The target is a PPC domain-containing protein from Pseudomonas: MNAHFAERSGVRTFIHGGPSLTPRLLDLEVPGGEEIRIVLPLGSNVGASLLKVLEGRRFASAVGRIVCGNAAYLSYHRMISTNKPERPYDYGQPVILDGHVTFISGAITVGRDAQGAPLLHGHAGFLDSDGEQHGGHLVLDTLIVGNEPMTISLCLFNHVAYQVQPDAETHFNLLHPVFQEVS

The starting design is a 64-residue minibinder: DDDDDDDDYELITINHKGNVFIFLKDKKTGEVYMYMFVYESPVRQVTFVLKDKKGKYRIKTLYI

Structure prediction before any mutation:
């Protein structure tokens, strides 16, 4: 079953069931940021470790990336096609990689769920131990640091939160920016 | 200099063997951020933080 693509403003996009969100590349100027660099040792659970590092820190959101390191274990989700015009894509079963994983890139967003608790959102591209390409929604609480320490760079912001909200285009719950008053 | 965000970065999208690769190149430093989407990826958005040439933080969110 083939997914539908459209190309808009040089960005290839899926065709979802709801009205199109514009712009496809949202670009926000955000005042003040705290930059941190986190080094996670071999065997660490990345999701749990990030939440522990962020415990007690004051921030509305954080945005960052995996700088270096590899994994010994992770899982991730792909979208699968449905036969439903209103929701043509849904999450598939998680794909498990139990073995050496080399990252090509990784993006991390720390947002808020509907109850205001921190929510880790990861998207990454990587190679498995056979050199095959993988990518998608990385389940950070399954990501185990492999045989090199993992460095994660984050920037923490107080003036913008990324909150889980229903998305009319996709019918998924997505992180959307909400500007915050800072007292 | 008030139109500087497009001048600072170049967005490149490559489709290769069903994978969509999205690159954001910092024109000043030559640093390239690469995000790979497998064609059937479940994630709608990818978010980057960068500094522009004026030293201001920018958060870029790509919706797919």
């Amino acid at each position: 079953m083939n997914a539908h693509f459209a190309e808009r403003s040089g960005v290839r996009t899926f065709i979802h069931g709801g009205p199109s969100l514009t712009p496809r590349l949202l670009d926000l100027e955000v005042p003040g940021g705290e930059e941190i660099r986190i080094v996670l040792p071999l065997g660490s659970n990345v999701g749990a470790s990030l939440l522990k590092v962020l415990e007690g820190r004051r921030f509305a959101s954080a945005v960052g990336r995996i700088v270096c390191g590899n994994a010994a274990y992770l899982s991730y989700h792909r979208m699968i096609s449905t036969n439903k015009p209103e929701r043509p894509y849904d999450y598939g079963q998680p794909v498990i990689l139990d073995g050496h994983v080399t990252f090509i890139s990784g993006a991390i967003t720390v947002g808020r769920d509907a109850q205001g608790a921190p929510l880790l959102h990861g998207h990454a591209g990587f190679l498995d131990s056979d050199g095959e390409q993988h990518g998608g929604h990385l389940v950070l609480d399954t990501l185990i640091v492999g045989n090199e320490p993992m460095t994660i760079s984050l920037c923490l912001f107080n003036h913008v939160a990324y909150q889980v909200q229903p998305d009319a285009e996709t019918h998924f719950n997505l992180l959307h920016p909400v500007f915050q008053e800072v007292s | 200099d008030d139109d500087d965000d497009d001048d600072d970065y170049e967005l490149i999208t490559i489709n290769h063997k069903g994978n969509v690769f999205i690159f954001l190149k910092d024109k000043k430093t030559g640093e390239v951020y690469m995000y790979m989407f497998v064609y059937e990826s479940p994630v709608r958005q990818v978010t980057f933080v960068l500094k522009d040439k004026k030293g201001k933080y920018r958060i870029k969110t790509l919706y797919i």

The site centers on an exposed strand edge, target R24 to V30, which pairs with the binder's fifth strand through backbone hydrogen bonds. Beside it, target V63, C155, F157 and Y162 form a largely hydrophobic patch, with the target's acidic D27, E29 and E35 nearby. The binder's loop around positions 41 to 44 reaches toward target M79, H123 and L174.

Every structure and outcome here is a computer prediction, not a lab measurement.

Q: How does predicted affinity change with the binder replacements Y33W, Y35Q, P42A and R44N?

A: It holds steady, so the starting design stays. Binder N44 gives up the arginine's salt bridges to target D167 and E169, but escapes the like charge of target R24 and rests against target M79 and L174. Binder A42 trades target M79 for F14. The new tryptophan leans on target R65, while binder Q35 largely lets go of target A107. These gains and losses may cancel.

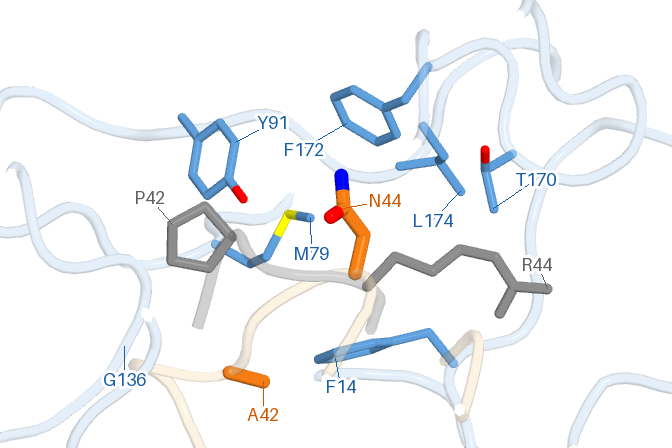
Binder R44N and P42A near target F14, M79 and L174, with old side chains in gray, new ones in orange and target residues in blue. Here and below, any dashes link polar atoms that lie close in one sampled model; some don't hold up in repeat predictions, and the text doesn't count them.

Q: Is the S41N, T47F, Y63I and I64Q variant predicted to strengthen or weaken binding?

A: Neither; predicted binding stays about the same, and the variant is set aside. Binder I63 loses the tyrosine's contacts with target L21, L26 and H176 but keeps the backbone bond to target R24. In possible compensation, binder F47 reaches target T109, Y162 and L175, while binder N41 and Q64 add hydrogen bonds to the target's backbone.

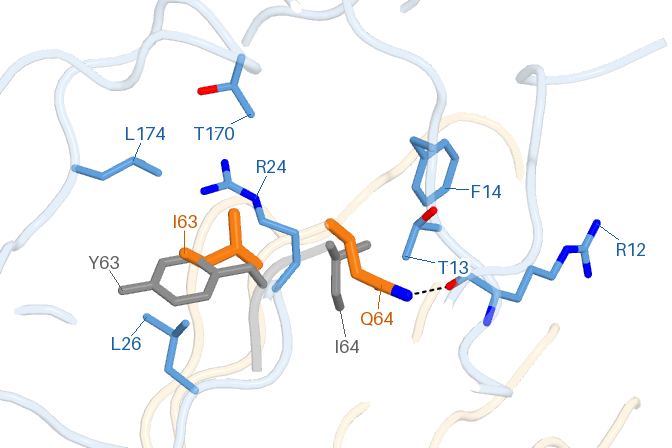
Binder Y63I and I64Q beside target R12, F14, R24 and L26.

Q: Quick check on R44M, Q45E, K51Y and K60E: predicted gain, loss or wash?

A: A loss against the starting design. The binder cannot be placed reliably, so only the old contacts offer clues. Binder R44, K51 and K60 all form salt bridges, the lysines with target E35 and D27 respectively. Removing those positive charges while adding glutamates probably suits this acidic surface poorly.

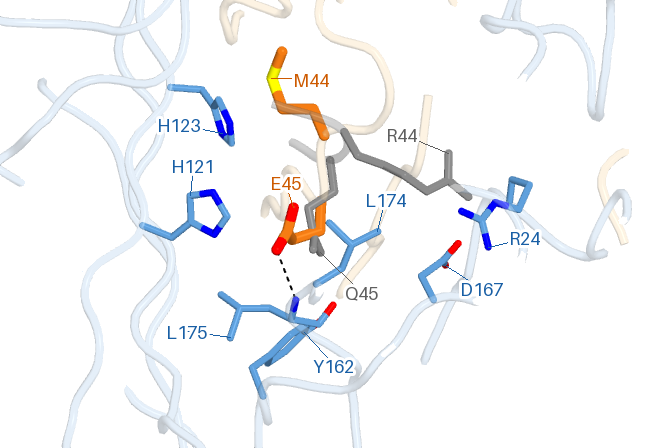
Binder Q45E and R44M with target R24, D167, L174 and L175.

Q: Would the Y57W and I59M variant be preferred over the best design so far?

A: No; neither is predicted to bind better. Binder W57 covers the same target residues as the tyrosine, G32, G33, E35, C155 and F157, though the hydrogen bond to target E35 goes. Binder M59 stays against target V30, F157 and Y162. Strand pairing survives, suggesting that both positions tolerate similar chemistry.

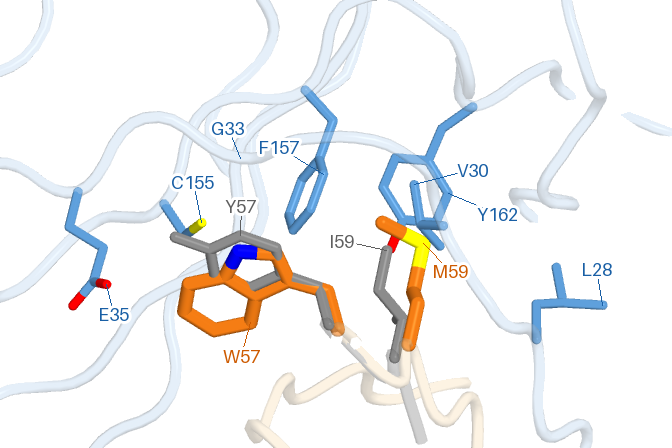
Binder Y57W and I59M among target V30, E35, C155, F157 and Y162.

Q: Is predicted binding diminished in the M36W, F37N, Q45Y and T61F variant?

A: Yes, diminished, and no dependable binding arrangement emerges. In the starting design, which stays, binder T61 hydrogen bonds to target Y162, binder M36 lies against target I104 and G125, and binder Q45 meets target L175. Large rings may crowd some of these spots. Binder F37 has no stable target contact, so its replacement might act through the binder's own fold.

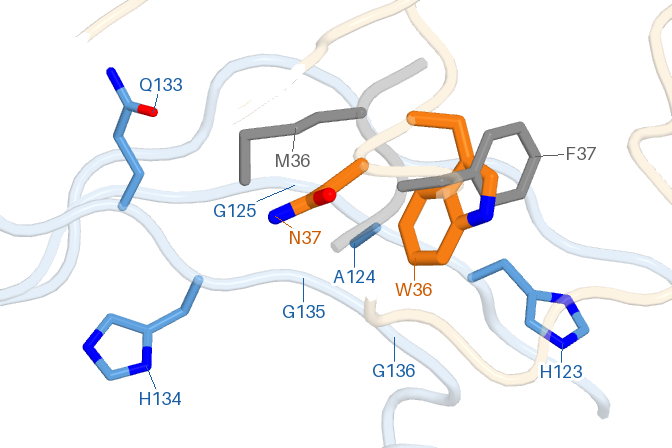
Binder M36W and F37N near target H123, G125, Q133 and G135.

Q: Is modelled binding tighter or looser after F37Y, R44N, R58H and I59T?

A: Looser, so the starting design stands. The variant's position on the target is uncertain. Threonine puts a hydroxyl where binder I59 sits among target V30, V63, F157 and Y162, plausibly a poor home for a polar group. Losing binder R58's salt bridges to target D27 and E29 could also matter, but the effects cannot be separated.

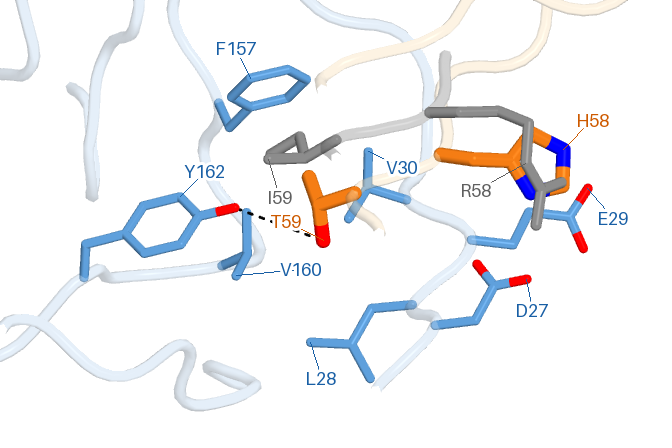
Binder I59T and R58H beside target D27, E29, V30 and F157.

Q: What happens to predicted affinity with L11F, K17N, Q45F and I59V?

A: It rises, and all four replacements carry forward. Where the glutamine meets target L175, binder F45 spreads across target T109, H121, H123 and L175. Binder V59 keeps its position hydrophobic, and nearby binder T47 gains contacts with target T109 and Y162. Binder F11 moves from target V11 to L25, while binder N17 makes no lasting contact. The broader packing at 45 is an appealing explanation, though it is never tested alone.

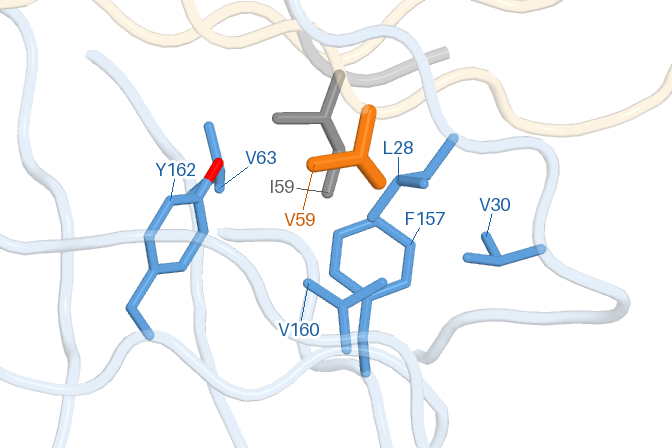
Binder I59V surrounded by target V30, V63, F157, V160 and Y162.

Q: Are V49A and R58H expected to strengthen or weaken binding?

A: Neither; expected binding is about level, and both are dropped. The smaller binder A49 loses target C155 but still touches target V63 and F157. Binder H58 exchanges the arginine's salt bridges for a hydrogen bond to target D27 and stays against target E29. Arginine therefore seems dispensable here, which points toward the other replacements in the earlier R58H variant.

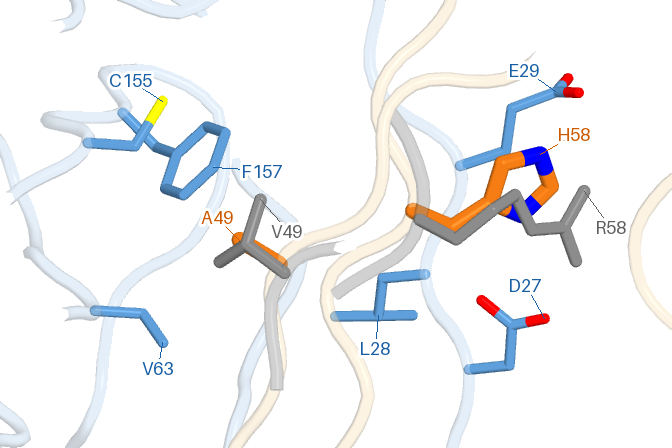
Binder R58H and V49A with target D27, E29, V63, C155 and F157.

Q: Y57K and Y63D: a computed gain, loss or wash?

A: A large loss, with no trustworthy placement of the binder, so both tyrosines stay. They sit at opposite ends of the pairing strand: binder Y57 covers target G32, G33, C155 and F157, and binder Y63 covers target L21, R24, L26 and L174. Charged side chains are probably poor substitutes for these broad rings, even with target E35 and R24 offering opposite charges.

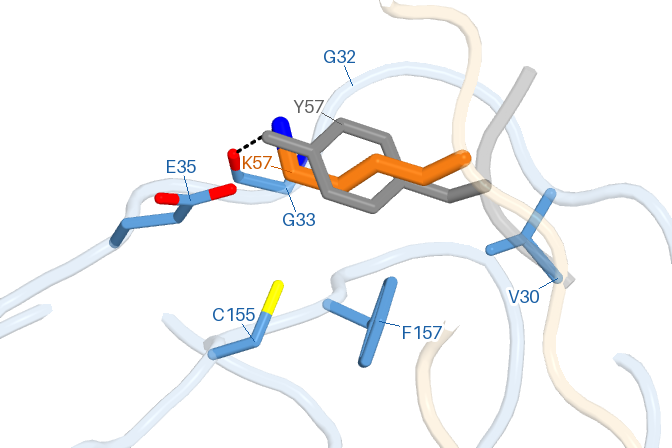
Binder Y57K near target G32, G33, E35, C155 and F157.

Q: Would the F37D and R58Y variant be chosen over the best design so far?

A: No, the best design so far is predicted to bind better. Binder Y58 still touches target E29 but has no salt bridges, binder D37 only grazes target Q133, and the binder shifts on the target. Since histidine is tolerated at 58, lost charge alone is a weak explanation. Aspartate, a poor strand former, may unsettle the binder's third strand.

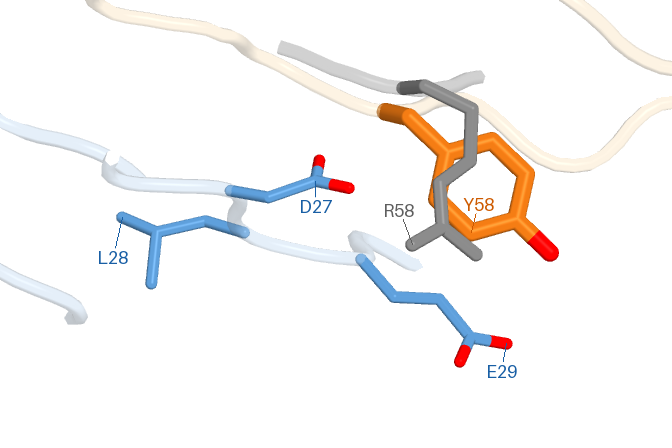
Binder R58Y beside target D27, L28 and E29.

Q: Do P42K, V43I, F48L and L62F diminish predicted binding?

A: Yes, they do, and none is kept. Binder P42 nestles among target H77, R78, M79, Y91, G136 and H137, whereas the lysine rests on target F14. Binder E40 also loses its backbone bond to target M79. Binder I43 retains target H123, binder F62 retains target L25, and position 48 remains peripheral. A less snug loop may be the cost.

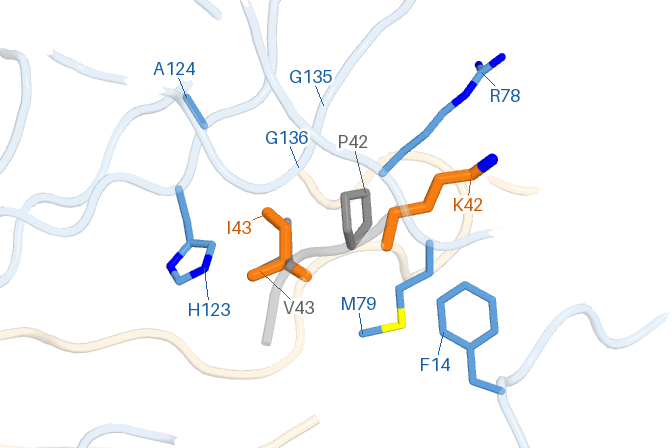
Binder P42K and V43I near target F14, R78, M79 and H123, with the old binder overlaid on the new pose.

Q: Tighter or looser predicted binding after M34H, V38Q, S41W and T61R?

A: Much looser, and the variant, which finds no convincing fit, is discarded. Binder T61 sits against target Y162 and P177, where a long, charged arginine may not fit. The replacements also make binder positions 34 and 38 more polar, where they touch target I104 and H134 respectively, and add bulk to the loop. Any of these could contribute.

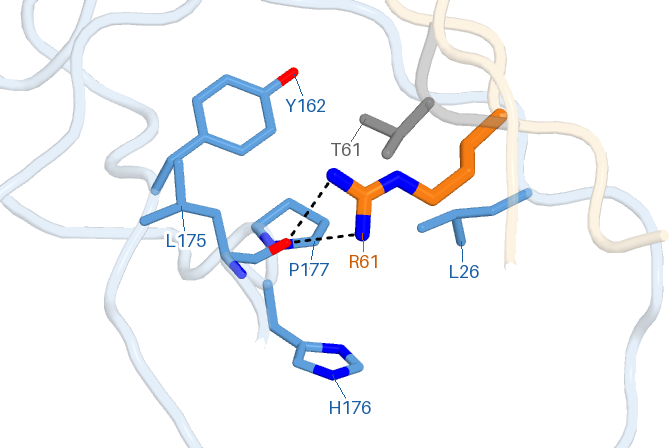
Binder T61R among target L26, Y162, H176 and P177.

Q: How does predicted affinity respond to M36L, P42Q, V43P and R44L?

A: It rises, making this the best design so far. The binder shifts, and its L44 settles among target F14, M79, F172 and L174, a greasy group that plausibly suits leucine better than arginine. Binder Q42 meets target T13 and F14, binder P43 keeps target H123, and binder L36 moves onto target S105, G106 and A107. Proline at 42 is evidently replaceable in this setting, though the credit belongs to the whole set.

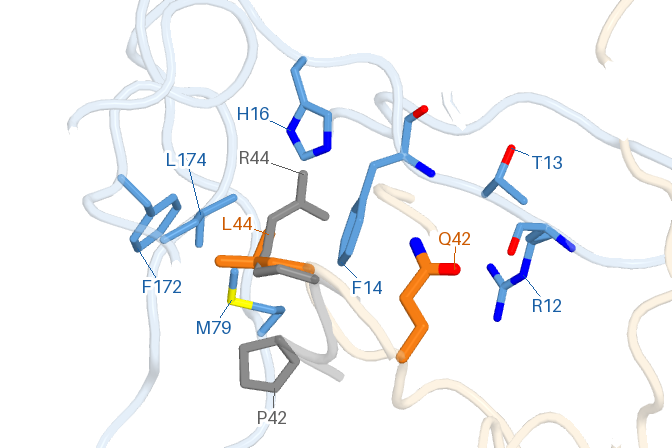
Binder R44L and P42Q with target F14, M79, F172 and L174.

Q: Is the Y35V and E40K variant predicted to strengthen or weaken binding?

A: It is predicted to strengthen it, and both replacements are kept. Binder position 35, previously without a stable contact, gains a backbone hydrogen bond to target R65, and binder F37 gains one to target S105. Valine favors strands and may help align this stretch. Binder K40 only brushes target R78 and Q133, as the glutamate does target R12, so its contacts explain little.

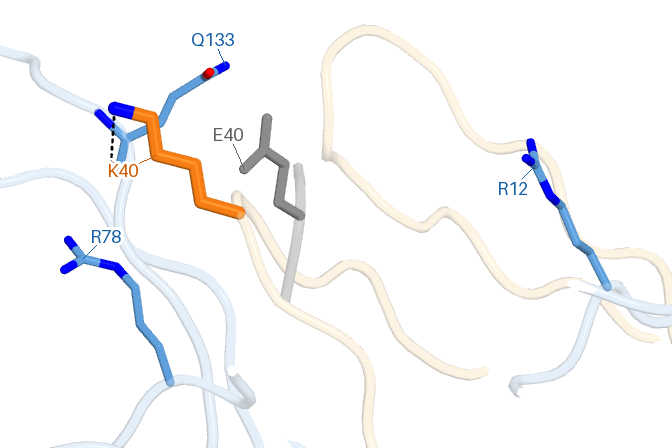
Binder E40K near target R12, R78 and Q133.

Q: Quick check on T13I and F48V: gain, loss or wash in the prediction?

A: A gain, and both carry forward. Binder I13 presses against target V11, which the threonine hardly reaches, making a natural hydrophobic match. Binder V48 gives up most of the phenylalanine's contact with target R65, while binder Q42 picks up target M79. The improvement could come from the new packing, a better seated fourth strand, or both.

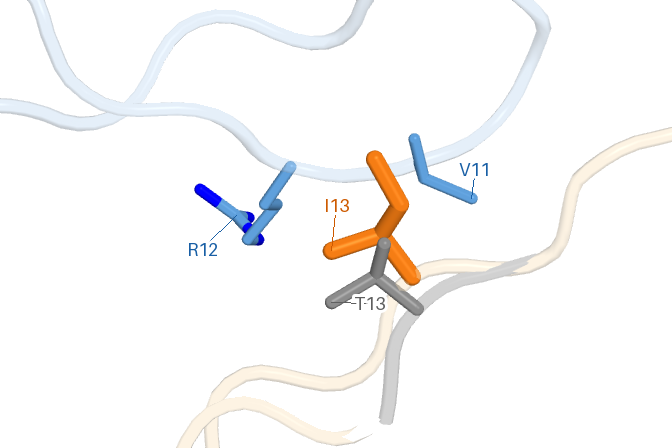
Binder T13I beside target V11 and R12.

Q: Would the M34L and Y57R variant be preferred for engaging the target?

A: No, the best design so far is predicted to bind far better. Binder R57 keeps the backbone bond to target V30 and forms a salt bridge with target E35, but loses the ring's packing against target G32, G33 and F157. Binder L34 loses touch with target S105. The salt bridge apparently cannot repay the lost packing, though either replacement could be responsible.

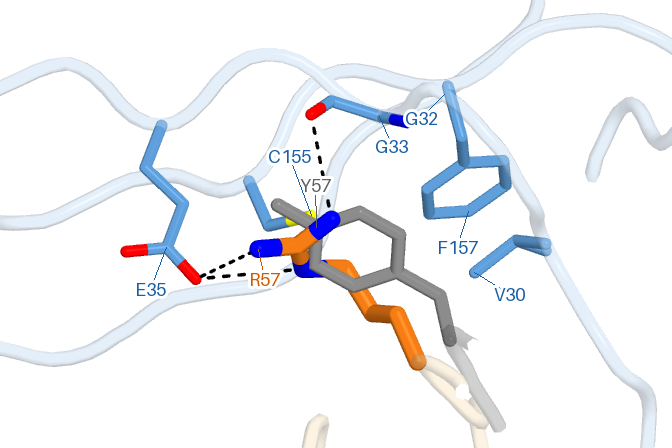
Binder Y57R with target V30, G33, E35, C155 and F157.

The best design overall carries L11F, T13I, K17N, Y35V, M36L, E40K, P42Q, V43P, R44L, Q45F, F48V and I59V. Its interface is modelled with confidence, and it is predicted to bind far better than the start.

Its sequence is: DDDDDDDDYEFIIINHNGNVFIFLKDKKTGEVYMVLFVYKSQPLFVTVVLKDKKGKYRVKTLYI

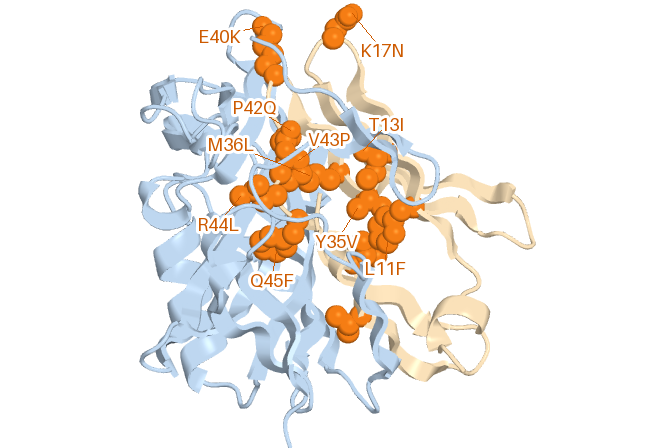
The whole final complex, with the target in pale blue, the binder in pale orange and side chains that differ from the start as orange spheres.

So what does this target want? The replacements come in groups, so preferences at single positions are inferences. The predictions favor a binder strand, positions 57 to 63, paired with the target's R24 to V30 edge. Along that strand they favor an aromatic ring at 57 against target G32, G33 and F157, a nonpolar side chain at 59, and a compact threonine at 61 beside target Y162. Binder Y63 packs broadly, although isoleucine is tolerated there in one combination.

Beyond that strand, they favor binder F45 against target H121 and L175, binder L44 by target M79, F172 and L174, and aliphatic side chains at binder positions 13 and 36. Binder K51 and K60 complement target E35 and D27.

The predictions disfavor variants with charge at binder 57 or 63, a polar residue at 59, bulk at 61, or the loss of those lysines. Every variant replacing binder M34 or F37 also fares worse. Even near matches deserve care, since methionine at 44 and tyrosine at 45 appear only in losing combinations. Overall, the predictions favor preserving the strand pairing and extending well-fitted hydrophobic contact around it.